The target is a DUF6875 domain-containing protein from Croceicoccus.

Target sequence: MTIQSRIPIKPAAISPFRTVREIVESDDQGKAHDALSRMACFVSRHLTSKHPDLGRPGPICPFARQGSASGGIRFADCSAGRGEEAQIGEIMARVRSDFLAWGEGSGIPHVLRAYVVTFSALEGAEDAAMIERVQKQLKPDYVESGLMIGQFFPGCEEGGIRNPGFRPLNAPVISLAVRYMTLPDAPFMLGDPRFRAAFIAHHGPDGERELAQLQNSRREEAG

Starting nanobody, numbered sequentially along the chain: QVQLVESGGGLVQAGGSLRLSCAASGFSVSNFDMGWYRQAPGKQRELVAAILMSNITNYGDSVKGRFTISRGNAKNTVYLQMNSLSVEDTAVYYCARINYAFLFFPGADPYVYWGQGTQVTVSS

Predicted structure:
């Protein structure tokens, strides 16, 4: 074997996590920056706007501007391409650890913290389906850690559990997002005993009460 | 079961003040995002004020500086202090338990638990 036969293939990498301000004010160019810019704009503009299918009045999230301004919502681009599911899984395991390591010393409340990972090398339905598979594979470890992970892509039709006309995951860039699990996440836990167990472990009796109340509401509505 | 009962509405002169209360049962107000909304006759319901479980607050533009949302965890109650009231503040005010966890997850549930509402009427 010669040294020339070992020319390295460029491995997938993740950029540093940056705030909305850092991305917007950057002079960077290229596909990764374009993906970051589009997703940062989406978070800043879309979430602060009304939406006809939201099922309640007012903006989608009135706190998204505060989260962006506080530096609590941070973005990175992952260079992984089609067929690199295993690399994405490994990168997202490190992202989980990095998110948990954020620590209390930052001064940013947990509820305002989120990571958004864009995949600038991915596009189209096949790559969106791949990210959906990766999200499902990652979710048990994230939930066990007290976190939630979600996928986004253009044209995503997955609706809200109690408002199926609302399409919260329809975003301009194929992405994965991470945040802390909260008591309002109870509806996402009902379908999997592992998720219910983790939810109760992290929230205690309050979590158990929320799950029970949600099941009773569904029975009464289904009547 | 989740219940929200508003009180403190009524008739008040322009420039006056009112304090609304929202007594909650079935959950702890300290563990959820809470909000006040209002609906004037012939208008859409609109966000007035919101408070995250971390106590970070947000206000509608027309009420900033005049209204304050807070909660009393010992009484399991959310408050809306309304100062410098004008005729444009006349509405039914609704307390809400909300989920402001935004777009990041499949099946995000924007479902809101609403109270019955309390009427605020501001006379000129």
């Amino acid at each position: 074997m010669t040294i020339q036969s070992r020319i390295p293939i460029k491995p997938a990498a993740i950029s540093p996590f940056r705030t909305v301000r850092e991305i917007v004010e950057s002079d960077d160019q290229g596909k990764a920056h374009d993906a970051l810019s589009r997703m940062a704009c989406f978070v800043s503009r879309h979430l602060t706007s009304k939406h006809p299918d939201l099922g309640r009045p007012g903006p989608i999230c009135p706190f998204a501007r505060q989260g962006s301004a506080s530096g609590g919502i941070r973005f990175a681009d992952c260079s992984a391409g089609r067929g690199e599911e295993a690399q994405i899984g490994e990168i997202m395991a490190r992202v989980r650890s990095d998110f948990l390591a954020w620590g209390e010393g930052s001064g940013i409340p947990h509820v305002l913290r989120a990571y958004v990972v864009t995949f600038s090398a991915l596009e189209g339905a096949e790559d969106a389906a791949m990210i959906e598979r990766v999200q499902k594979q990652l979710k048990p470890d994230y939930v066990e850690s007290g976190l939630m992970i979600g996928q986004f892509f253009p044209g995503c039709e997955e609706g809200g559990i109690r408002n199926p006309g609302f399409r919260p995951l329809n975003a301009p860039v194929i992405s994965l997002a991470v945040r802390y699990m909260t008591l309002p996440d109870a509806p996402f836990m009902l379908g999997d005993p592992r998720f219910r167990a983790a939810f109760i472990a992290h929230h205690g009796p309050d979590g158990e009460r929320e799950l029970a109340q949600l099941q009773n509401s569904r029975r009464e509505e289904a009547g | 079961q989740v219940q929200l009962v508003e009180s403190g509405g009524g008739l008040v002169q322009a420039g006056g003040s009112l304090r609304l209360s929202c007594a909650a049962s079935g959950f702890s107000v300290s563990n959820f995002d809470m909000g006040w909304y209002r609906q004037a006759p012939g208008k859409q319901r609109e966000l007035v004020a919101a408070i995250l479980m971390s106590n970070i607050t947000n206000y509608g533009d027309s009420v900033k500086g005049r209204f304050t949302i807070s909660r009393g965890n010992a009484k399991n109650t959310v408050y809306l202090q309304m100062n410098s009231l004008s005729v444009e503040d006349t509405a039914v005010y609704y307390c809400a338990r909300i989920n402001y966890a935004f777009l990041f997850f499949p099946g995000a549930d924007p479902y809101v638990y609403w109270g019955q509402g309390t009427q605020v009427t501001v006379s000129s």

All structures and outcomes here are computed rather than measured, with effects on binding judged from the interfaces of predicted complexes.

## Candidate 1

Problem: In the binder's CDR2, L52 rests on target F63 and V111, S54 grazes V111, and N58 touches F63 and hydrogen-bonds to the P62 backbone. What do L52Y, S54T and N58D do?

Solution: The candidate ranks better and becomes the parent, the design carried forward. Y52 lies against target P62, while T54 meets F63 and L112 and hydrogen-bonds to Q66. D58 only brushes G58 and P59, so the other mutations may compensate for it.

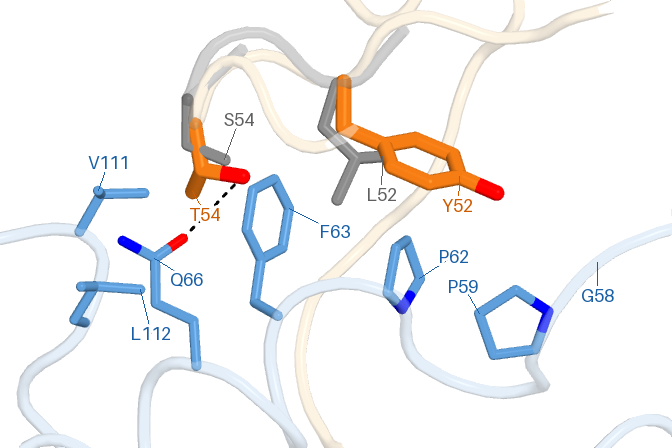
L52Y and S54T near target P62, F63 and Q66, with old side chains gray, new ones orange and target residues blue. Each close-up shows one of several predicted models, with close polar atoms joined by dashes; only those that persist from model to model count as bonds in the text.

## Candidate 2

Problem: Binder N55 has no lasting target contact, and Y100 in CDR3 touches target R56 and P62. How do N55G and Y100F fare?

Solution: The calculation favors the pair, and both are kept. F100 stays on R56, while binder M53 reaches target T182 and binder Y111 reaches S217 and E221. Glycine may ease the CDR2 turn, but neither mutation is isolated.

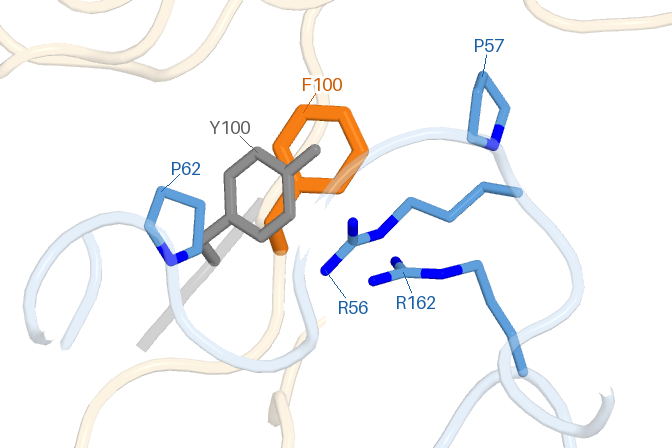
Y100F beside target R56 and P62.

## Candidate 3

Problem: In CDR3, P106 touches target E158, and Y111 lies along target L214, S217 and E221. What follows from P106S and Y111V?

Solution: The candidate ranks about level, so the parent stays. S106 hydrogen-bonds to E158 and touches L169, whereas V111 loses steady contact. Gain and loss may cancel.

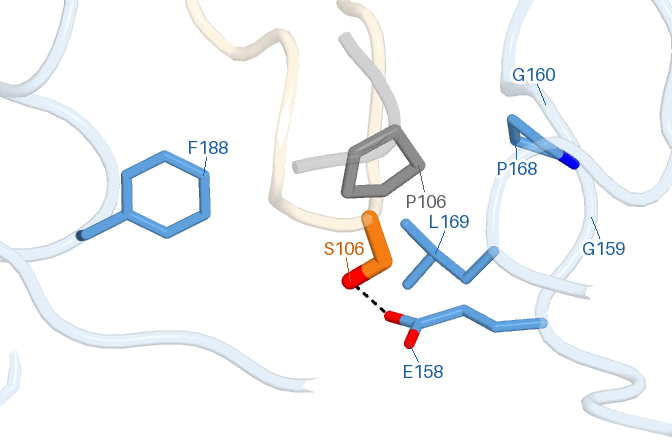
P106S near target E158 and L169.

## Candidate 4

Problem: Binder Y52 rests on target P62. What does the reversal Y52L do?

Solution: It scores below the parent and is dropped. The pose shifts, and leucine returns to target F63 and V111. This lone mutation supports tyrosine, perhaps because its flat ring suits the proline surface.

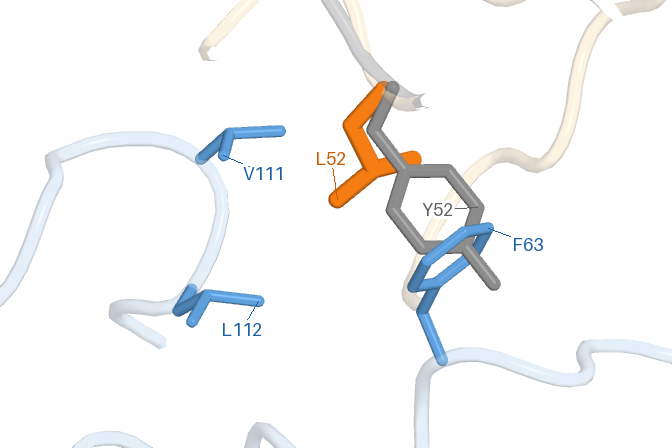
Y52L near target F63, V111 and L112.

## Candidate 5

Problem: In CDR3, G107 grazes target I161, and Y113 brushes target Q213 and S217. How do G107I and Y113H compare with the parent?

Solution: They rank worse and are discarded. I107 reaches target E158 and F188, but H113 holds no steady contact, and binder F105 leaves target M148. A branched side chain may distort the loop, though losing tyrosine could also matter.

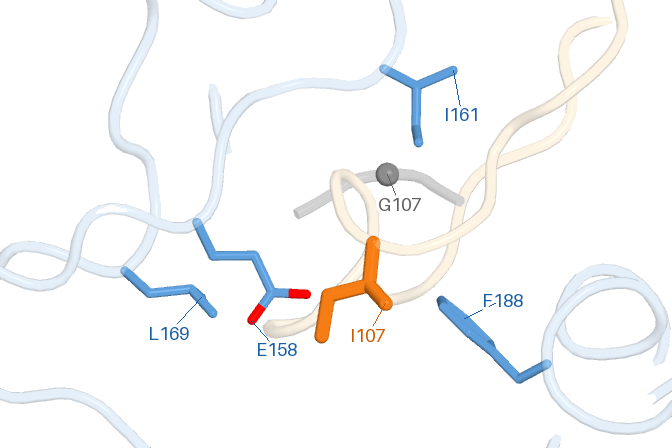
G107I among target E158, I161 and F188.

## Candidate 6

Problem: A108 in CDR3 sits against target F188. Does A108S make a difference?

Solution: The ranking hardly moves, and alanine stays. Serine also touches F188, and its hydroxyl appears to add nothing useful.

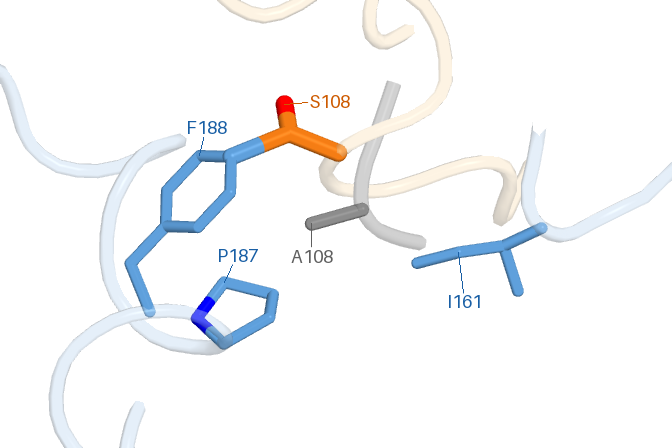
A108S beside target P187 and F188.

## Candidate 7

Problem: F32 in CDR1 contacts target L183, P184 and E210, while binder G107 skims I161. What happens with F32N and G107W?

Solution: The calculation strongly disfavors them, and the parent stands. No reliable arrangement of the complex emerges, so contacts cannot explain the loss. Removing an aromatic anchor and crowding CDR3 are both plausible causes.

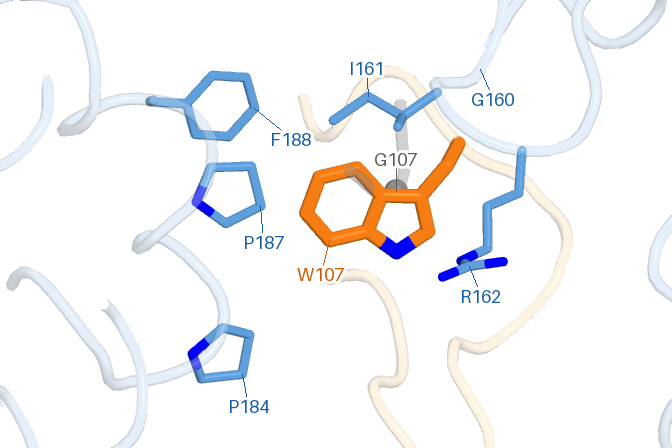
G107W near target I161, P187 and F188.

## Candidate 8

Problem: Binder A108 touches target F188. What does a negative charge, A108D, bring?

Solution: It scores about the same and is not adopted. D108 forms a salt bridge with target R162 and hydrogen-bonds to the I161 and R162 backbones. The cost of stripping water from aspartate may offset these bonds.

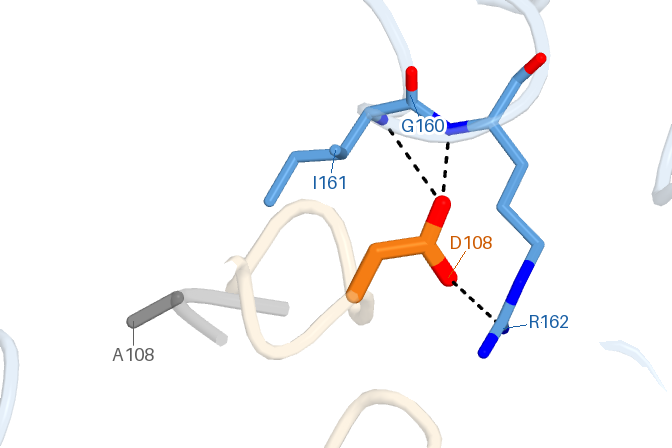
A108D beside target I161 and R162.

## Candidate 9

Problem: Binder T54 touches target L112, F100 meets R56, and G107 grazes I161. Where do T54S, F100Y and G107I place the design?

Solution: It ranks below the parent, which is retained. S54 keeps L112, Y100 adds target P62, and I107 meets F188. G107I also appears in the disfavored candidate 5, making it a suspect, although the reversals may contribute.

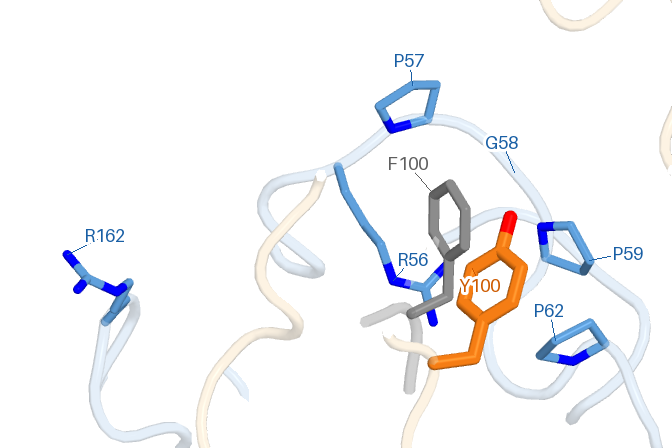
F100Y near target R56 and P62.

## Candidate 10

Problem: I56 in CDR2 leans on target Q66. What is the effect of I56G?

Solution: It scores above the parent and is carried forward. G56 scarcely reaches Q66, while binder F104, over in CDR3, gains target M148 and I149. Less bulk or a freer turn may let the binder settle better.

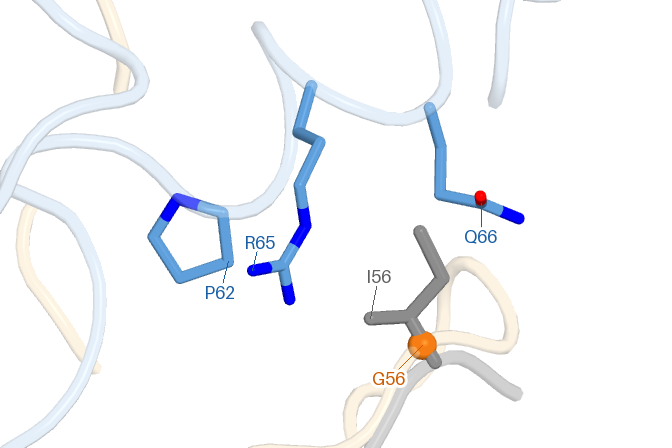
I56G near target R65 and Q66.

## Candidate 11

Problem: Binder D58 now touches target G58 and forms a salt bridge with R65. F104 in CDR3 lies on target strand residues M148 to G150, F152 and A177 to R179. How do D58H and F104Y fare?

Solution: They rank far worse, and neither is kept. The pose shifts, H58 loses steady contact, and Y104 moves to target P168. The largely nonpolar strand surface may not accommodate a hydroxyl, and the lost salt bridge could matter too.

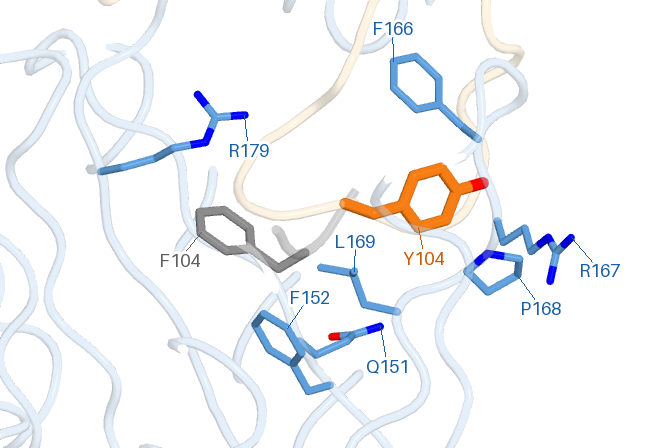
F104Y with target F152, P168 and R179.

## Candidate 12

Problem: N99 in CDR3 only brushes target P184. What does N99R change?

Solution: The result is roughly a tie, leaving the parent in place. R99 hydrogen-bonds to the P184 backbone and contacts P184 and F188. Binder A108 loses F188, suggesting that contacts are merely traded.

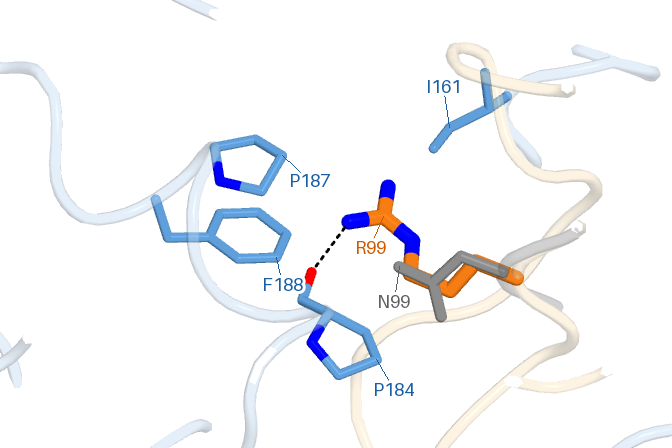
N99R beside target P184 and F188.

## Candidate 13

Problem: In CDR3, F100 rests on target R56, and F102 on target R179. What comes of F100I and F102P?

Solution: The calculation has no clear preference, so both phenylalanines stay. In a shifted pose, I100 touches R56 and P62, while P102 meets F63, R179 and T182, its backbone hydrogen-bonding to R179. Losing the salt bridge from binder D61 to target K50 may offset these additions.

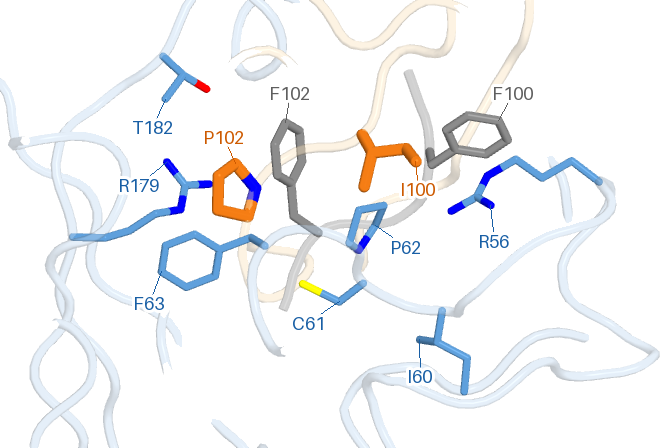
F100I and F102P among target R56, F63 and R179.

## Candidate 14

Problem: In CDR3, P106 now contacts target P168 and L169, while P110 touches I161 and hydrogen-bonds through its backbone to R162. How do P106G and P110E rank?

Solution: They rank better, and both are kept. G106 just grazes I161, and E110 lies against it. Binder F102 gains target V111 and a backbone hydrogen bond to R179. Replacing rigid prolines may let the loop reseat, though neither mutation can be credited alone.

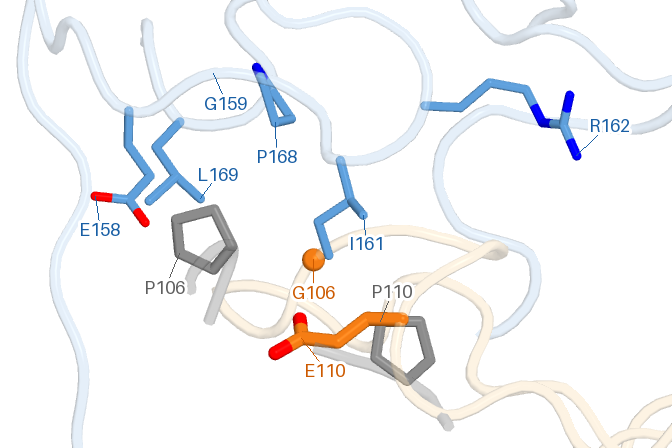
P106G and P110E near target I161, R162 and P168.

## What the target wants

Candidate 14 is the best design and ranks far better than the start, with a confidently predicted interface. It carries L52Y, S54T, N55G, I56G, N58D, Y100F, P106G and P110E.

Final sequence: QVQLVESGGGLVQAGGSLRLSCAASGFSVSNFDMGWYRQAPGKQRELVAAIYMTGGTDYGDSVKGRFTISRGNAKNTVYLQMNSLSVEDTAVYYCARINFAFLFFGGADEYVYWGQGTQVTVSS

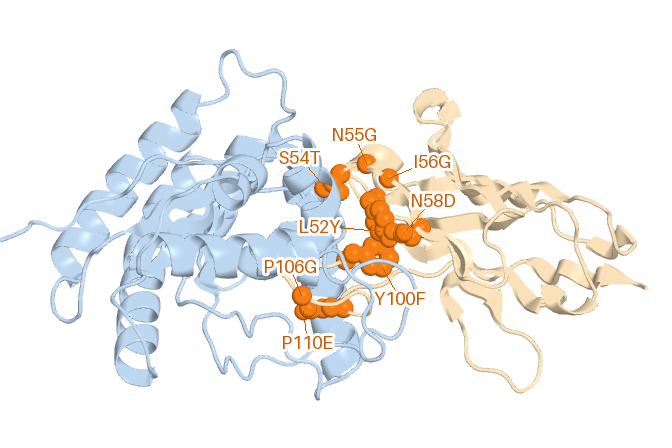
The final complex, target pale blue and binder pale orange, with side chains changed from the start as orange spheres.

The predictions favor a hydrophobic CDR3 tip. Binder F102 and L103 meet target F63 and R179, F104 covers the strands around M148 and A177, and F105 rests on F188. Nearby, binder F32 lies on target L183 and P184, and Y111 on P187 and L214. Complementary charges accompany these surfaces, pairing binder D58, R97 and D109 with target R65, E210 and R162, respectively.

In CDR2, single mutations support tyrosine at binder position 52, against target P62, and glycine at 56. Grouped mutations suggest threonine at 54, a nonpolar side chain at 100, and replacing the prolines at 106 and 110.

The calculations argue against bulk at 107 and against giving up F32, D58, F104 or Y113, although each of these changes is tested only alongside others. Extra hydrogen bonds from positions 99 and 108 bring no clear predicted gain, so how the loops sit appears to matter more than adding contacts.